Client: My target is a GFA family protein from Alphaproteobacteria: MTELIHKASCMCGEIELEARGKPNYAEYCHCKTCQQSSGSSFMVWVVFDKDKVKITKGSLKLYASSSRLKRGFCATCGSNMSIHSEKCFDIPIGALEDPDKIEITQHIWVKRALKHVYLDDGLPKYDEGAPN

My starting design is a 93-residue minibinder: GLEELEEEIENLERRLRRLDRRIAHAEEDIEDLIKDAPKADKSTLKEKLKEIIKAIKKLKELEEKYEKVEERLKKLLKRYFRELEKEERRKHR

Computed backbone of the complex, before any changes:
């Protein structure tokens, strides 16, 4: 069986990413910074080990939102393309070529969730990060 | 044996990945709280400062847990390579 490849691109096509294999998980993030950076009520992140993702075209512009977290985007079109921590590389589900293949398993940072967002979907919900 | 060690190593690596993200997000949240605090009026400033202090304490707790798991992983990797070396020596007897 061939290893699954997830392809992602920005709105203008200048950046392309490939992620190998099954993601570690995918989750709704309701944190304030996700709200601000996306202009949306939340982001859905597909989380990979950093060494499973490569940039196959173009380059990311990085904004260090903290010393440990950088948010990547396309400098041309503004598309959100990634979050980087020391060990993880997340891709927004909307940047994927085939997002419907992704199973979303949980909500994080619901303590910051906007009140208009219904969270009653049966998935686990965590005030901040998911427990180990 | 080697299989048991490999399984525990994988478990610790998963724990580090989870802690890594928790720490990174917690730190980002603190940066946002700090940025927002000067905008608070007199009546809410004390509450916002208390929230920042509580968040910093939680971040420190997560960092301490990360360090403990990381130290445990380093020790386990040393054990793993020692056991792997012993296995290679047995094959050459």
């Amino acid at each position: 069986m061939t290893e699954l490849i997830h392809k992602a691109s920005c709105m203008c096509g200048e950046i392309e990413l490939e992620a190998r294999g099954k993601p570690n998980y995918a989750e709704y993030c309701h944190c304030k910074t996700c709200q601000q950076s996306s202009g949306s009520s939340f982001m859905v992140w597909v989380v990979f080990d950093k060494d499973k993702v490569k940039i196959t075209k173009g380059s990311l512009k990085l904004y260090a939102s903290s010393s440990r977290l950088k948010r990547g985007f396309c400098a041309t079109c503004g598309s959100n393309m990634s979050i980087h921590s020391e060990k993880c590389f997340d891709i927004p589900i909307g940047a994927l070529e085939d997002p419907d293949k992704i199973e979303i398993t949980q909500h994080i940072w619901v303590k910051r969730a906007l009140k208009h967002v219904y969270l009653d979907d049966g998935l686990p919900k965590y005030d901040e990060g998911a427990p180990n | 044996g080697l299989e048991e060690l490999e399984e525990e190593i994988e478990n610790l690596e998963r724990r580090l990945r989870r802690l890594d993200r928790r720490i990174a997000h917690a730190e980002e949240d603190i940066e946002d709280l700090i940025k927002d605090a000067p905008k608070a009026d007199k009546s809410t400033l004390k509450e916002k400062l208390k929230e920042i202090i509580k968040a910093i304490k939680k971040l420190k707790e997560l960092e301490e847990k990360y360090e403990k798991v990381e130290e445990r992983l380093k020790k386990l990797l040393k054990r793993y390579f020692r056991e792997l070396e012993k296995e290679e020596r047995r094959k050459h007897r």

How does it sit?

Consultant: Every structure and outcome here is computed, not measured, and real binding may differ. The binder's first helix makes most of the contacts. Its Asp20 meets the target's Ser85–Lys87 loop, its Arg21 reaches the target's Glu27 and Asp90, and its Glu27 and Glu28 lie along the target's Ser65–Arg71 stretch. The second helix adds salt bridges to the target's Arg68, Arg112 and Glu128. This design is our initial running best.

Client: How would Glu31Arg in the binder change the interaction?

Consultant: It likely wouldn't change predicted binding. Glu31 rests against the target's Ser66, and arginine keeps that contact while reaching Ser65. Both serines are neutral, which may explain why either charge is tolerated.

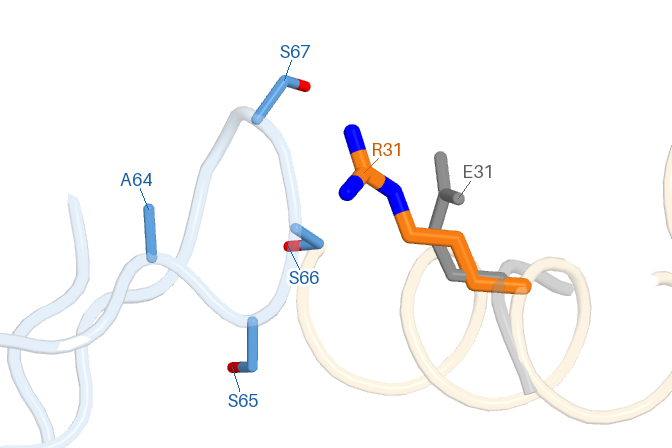
Glu31Arg near target Ser65 and Ser66, with the old side chain gray, the new one orange and target residues blue. Only one of the repeated predictions is pictured each time, with dashes for its possible hydrogen bonds; some don't hold up in repeat predictions, and the text doesn't count them.

Client: What consequence does Leu16Phe + Glu27Arg have?

Consultant: Predicted binding becomes weaker. Phe16 touches the target's Lys87 as leucine does. But binder Glu27 hydrogen-bonds to the target's Ser66–Arg68 segment and forms a salt bridge with Arg68; arginine loses those bonds and puts positive beside positive. That seems the likelier cause, though the mutations come together.

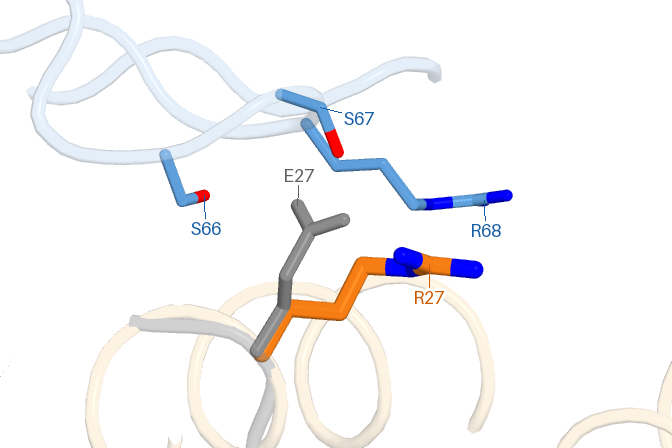
Glu27Arg beside target Ser66, Ser67 and Arg68.

Client: Would the Arg21Tyr variant bind less well than the running best?

Consultant: No, about as well, by prediction. Tyrosine trades Arg21's salt bridges with the target's Glu27 and Asp90 for hydrogen bonds, and still lies against its Val47 and Cys88. A long hydrogen-bond donor seems to serve here even without charge.

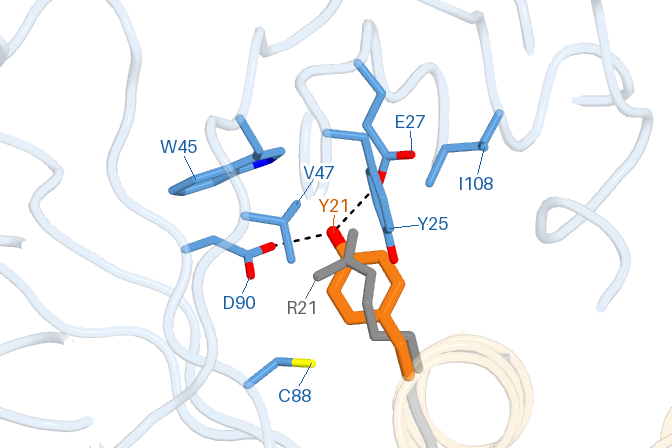
Arg21Tyr among target Tyr25, Glu27, Val47, Cys88 and Asp90.

Client: How would Arg18His + Asp32Gln affect the interaction?

Consultant: The pair is predicted to strengthen it, and becomes the running best. Arg18 lies against the target's Tyr25 and Asn132; histidine keeps Asn132 and hydrogen-bonds to the Ala130 backbone. Asp32 touches only the target's Lys32, whereas the longer glutamine also reaches Thr33 and hydrogen-bonds to Gln36. Either new bond could help, so neither mutation gets sole credit.

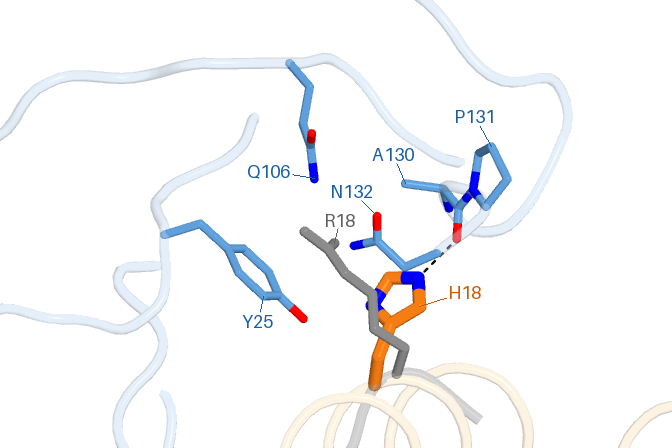
Arg18His near target Tyr25, Ala130 and Asn132.

Client: What does Arg17Lys do to binding?

Consultant: Nothing appreciable is predicted. Lysine, also long and positive, reproduces arginine's salt bridge with the target's Asp49 and its contact with Lys87.

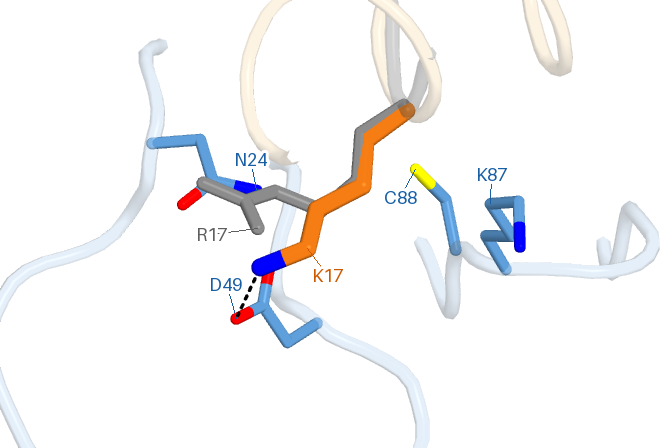
Arg17Lys beside target Asp49 and Lys87.

Client: Would Glu27Asp bind less well?

Consultant: No, it is expected to bind about as well. The shorter acid loses the salt bridge to the target's Arg68 but keeps the hydrogen bonds to Ser66, Ser67 and the loop backbone. Those bonds may matter more than the bridge.

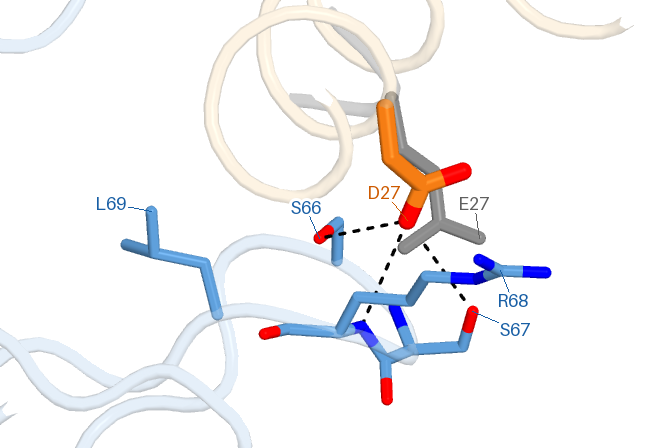
Glu27Asp against target Ser66, Ser67 and Arg68.

Client: How would Arg17Ala change the interaction?

Consultant: It would strengthen it in the prediction, so Ala17 joins the running best. Alanine gives up the salt bridge with the target's Asp49 and only grazes Asp49, Lys87 and Cys88. The contacts don't explain the gain. Possibly it helps to remove a long positive side chain from beside Lys87, or alanine steadies the binder's helix.

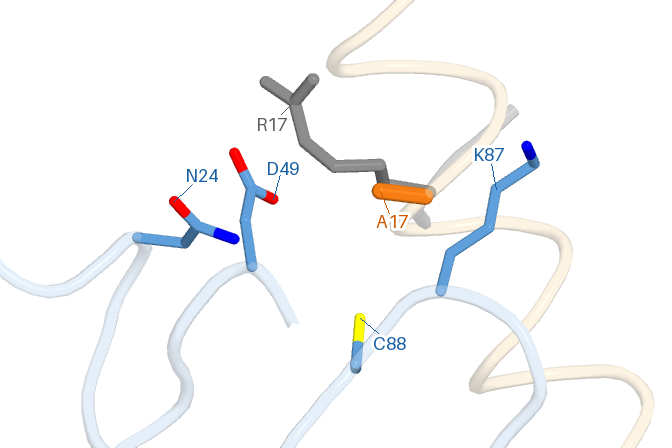
Arg17Ala near target Asp49, Lys87 and Cys88.

Client: What consequence does Ala17Tyr have?

Consultant: Computed binding becomes weaker. The ring presses against the target's Asp49, Lys87 and Cys88, which alanine merely brushes. More contact brings no benefit here, and I infer that this polar spot prefers a small side chain.

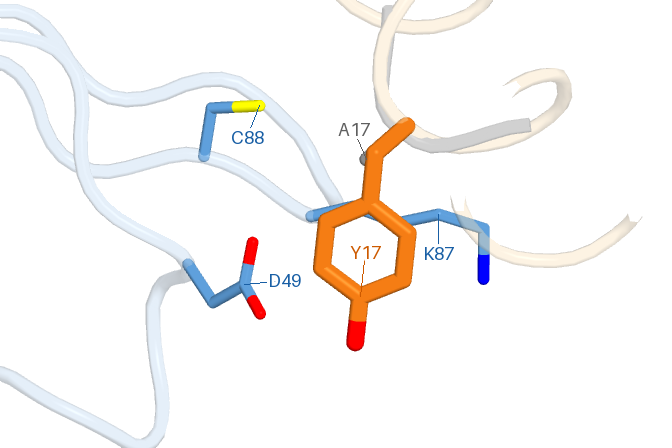
Ala17Tyr beside target Asp49, Lys87 and Cys88.

Client: Would Arg22Met + Glu28Asp bind less well than the running best?

Consultant: Yes, less well, according to the prediction. Arg22 touches the target's Gly129 and Ala130, while methionine retains only Gly129. Asp28 keeps glutamate's contacts, including the salt bridge to the target's Arg71, and adds a hydrogen bond to Ser66. So little is lost that the cause is unclear, and either mutation could be responsible.

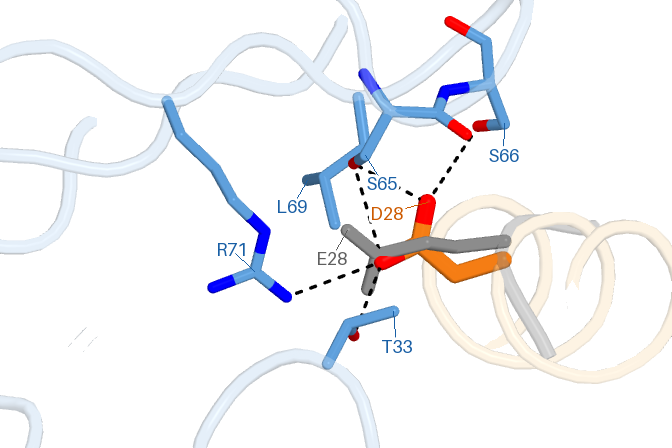
Glu28Asp among target Thr33, Ser65, Ser66, Leu69 and Arg71.

Client: How would Glu13Tyr affect things?

Consultant: It likely wouldn't alter predicted binding. Position 13 is on the first helix, but neither side chain makes lasting contact with the target.

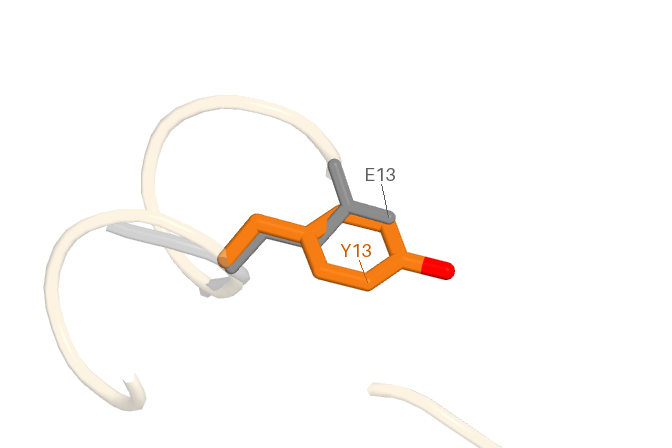
Glu13Tyr, with no target residue close enough to draw.

Client: What follows from Leu59Met?

Consultant: No change in binding is expected. Leu59, on the second helix, just skims the target's Arg68, and methionine has no consistent contact. There seems little to lose.

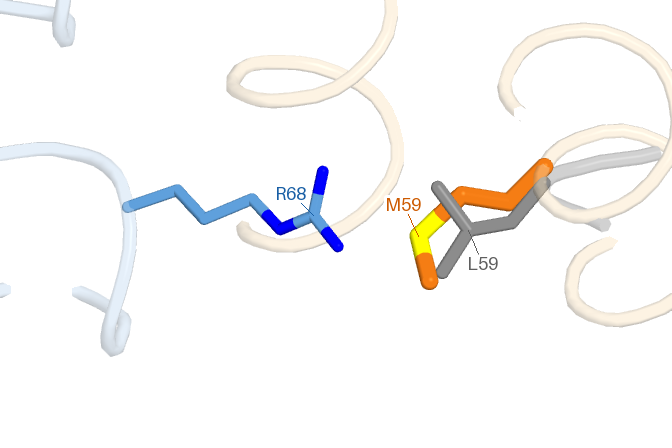
Leu59Met near target Arg68.

Client: Would His25Met bind less well?

Consultant: No, it is predicted to bind better, and Met25 enters the running best. In the design it replaces, His25 only brushes the target's Cys29, Ile83, Asp90 and Trp109. Methionine settles against the target's Ile108. A flexible, nonpolar side chain plausibly fits this largely hydrophobic patch better than a polar ring.

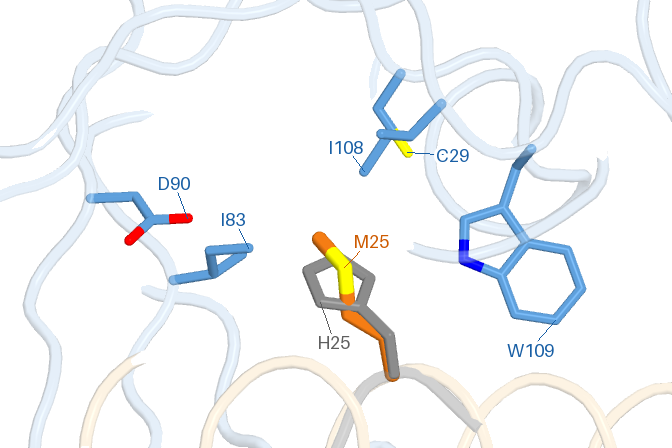
His25Met among target Cys29, Ile83, Asp90, Ile108 and Trp109.

Client: How would Asp36Glu change the interaction?

Consultant: Probably not at all, by prediction. Asp36 has no lasting target contact, and glutamate reaches just far enough to graze the target's Lys32, apparently too little to matter.

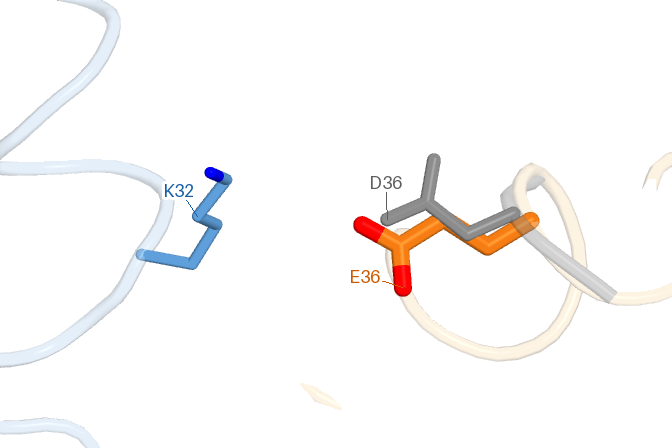
Asp36Glu near target Lys32.

Client: What consequence does Glu13Tyr have now that Met25 is present?

Consultant: None; modelled binding is again unchanged. Both glutamate and tyrosine remain outside the interface.

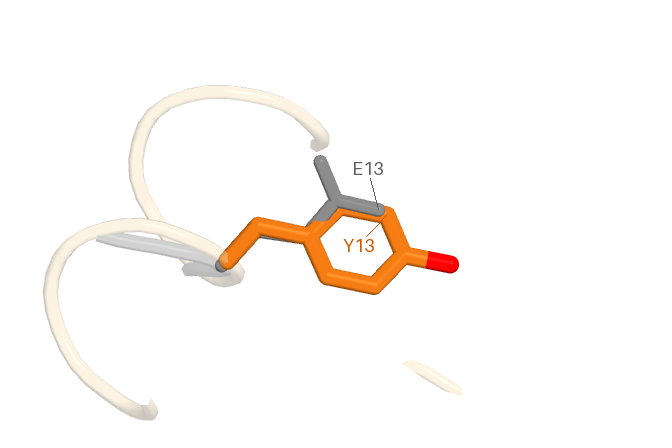
Glu13Tyr, without any target residue near enough to show.

Client: Would Glu27Asp bind less well than the current running best?

Consultant: No, about as well in the prediction. Aspartate still hydrogen-bonds to the target's Ser66 and Ser67, though this time it loses the backbone bonds as well as the Arg68 salt bridge. The serine bonds, kept in both aspartate variants, may be what counts most.

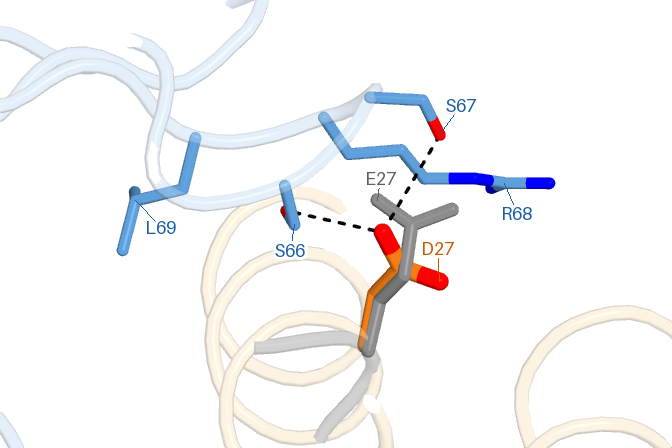
Glu27Asp beside target Ser66, Ser67 and Arg68.

Client: How would Ala17Asp affect the interaction?

Consultant: It is expected to weaken it. Like alanine, aspartate touches the target's Lys87, but it brings negative charge close to Asp49, and binder Leu16 loses contact with Lys87. Repulsion is a reasonable explanation. Since alanine also outdoes arginine, the position seems to want neither charge.

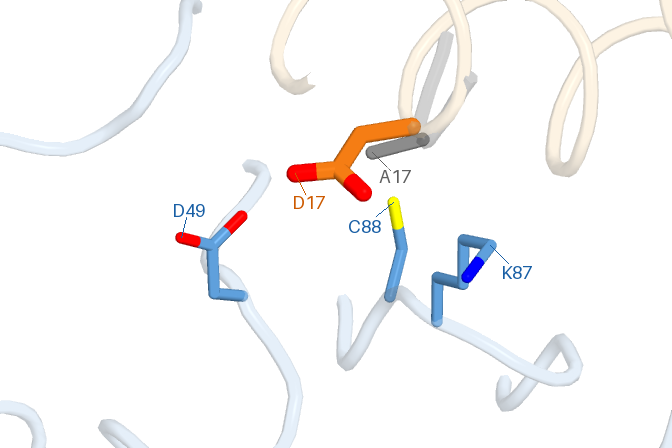
Ala17Asp near target Asp49, Lys87 and Cys88.

Client: What does Lys74Gln do to binding?

Consultant: Predicted binding stays the same. Neither residue at this second-helix position engages the target, so removing the charge appears immaterial.

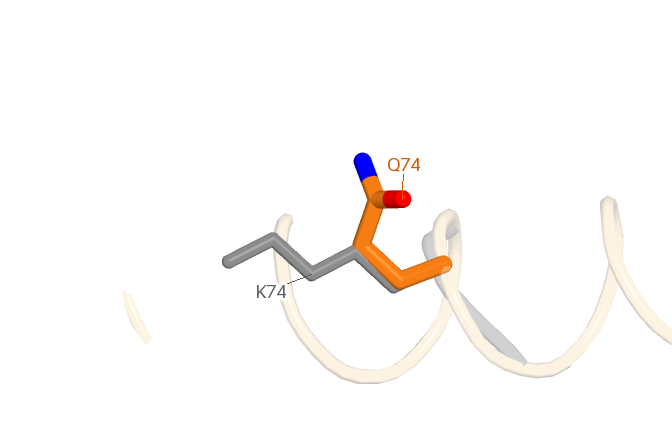
Lys74Gln, with no target residue within drawing distance.

Client: Would Arg22Lys + Gln32Glu bind less well?

Consultant: No, computed binding is about equal. Arg22 now hydrogen-bonds to the backbone of the target's Ala130, and lysine preserves that bond and the Gly129 contact. Glu32 stays against the target's Lys32 but loses glutamine's contacts with Thr33 and Gln36. Those may be dispensable, or the mutations may offset each other.

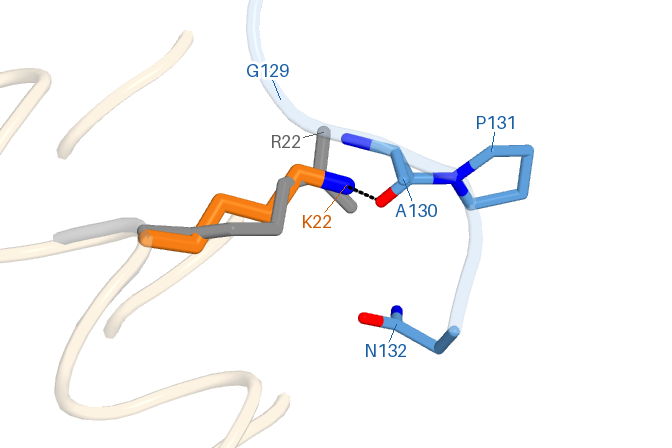
Arg22Lys alongside target Gly129, Ala130 and Pro131.

Client: How would Arg22Ala + Glu28Val change the interaction?

Consultant: The prediction is that it would weaken it. Ala22 no longer reaches the target's Gly129 or Ala130. Val28 still touches the target's Thr33, Ser65 and Leu69, but cannot make glutamate's hydrogen bonds to Thr33 and Ser65 or its salt bridge to Arg71. Both positions lose polar contacts, and either loss could explain the result.

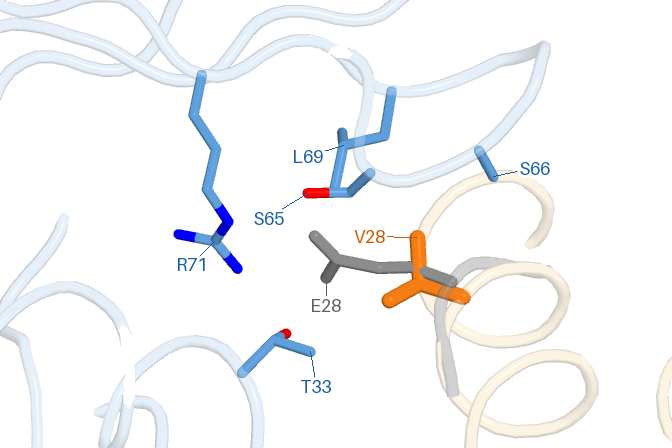
Glu28Val among target Thr33, Ser65, Leu69 and Arg71.

Client: Which design is best overall?

Consultant: The one carrying Arg17Ala + Arg18His + His25Met + Asp32Gln. It is predicted to bind far better than the starting design, and its interface is modelled with confidence. Its sequence is: GLEELEEEIENLERRLAHLDRRIAMAEEDIEQLIKDAPKADKSTLKEKLKEIIKAIKKLKELEEKYEKVEERLKKLLKRYFRELEKEERRKHR

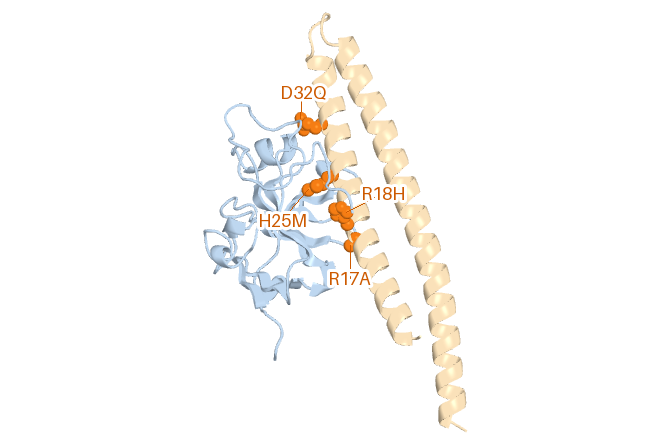
The final complex, with the target pale blue, the binder pale orange and the side chains that differ from the start as orange spheres.

Client: So what does this target want from a binder?

Consultant: The predictions favor a helix with polar anchors and one well-placed hydrophobic side chain. Binder position 27 suits an acid that hydrogen-bonds to the target's Ser66 and Ser67. Position 21 accepts arginine or tyrosine as a donor to the target's Glu27 and Asp90. Methionine at 25 supplies the nonpolar contact with the target's Ile108, and position 17 does best small and uncharged.

The predictions also favor His18 with Gln32, a long positive residue at 22 by the target's Ala130, and Glu28 facing the target's Arg71, though these positions change only in paired mutations. Binder Asp20 holds the target's Ser85–Lys87 loop, and the second helix contributes salt bridges through Glu51, Lys58 and Glu63, but no variant tests them. Positions 13, 31, 36, 59 and 74 tolerate the substitutions tried.

On these predictions, avoid bulk or charge at 17, avoid replacing Arg22 and Glu28 together with side chains that are shorter or less polar, and be wary of a positive residue at 27 beside the target's Arg68.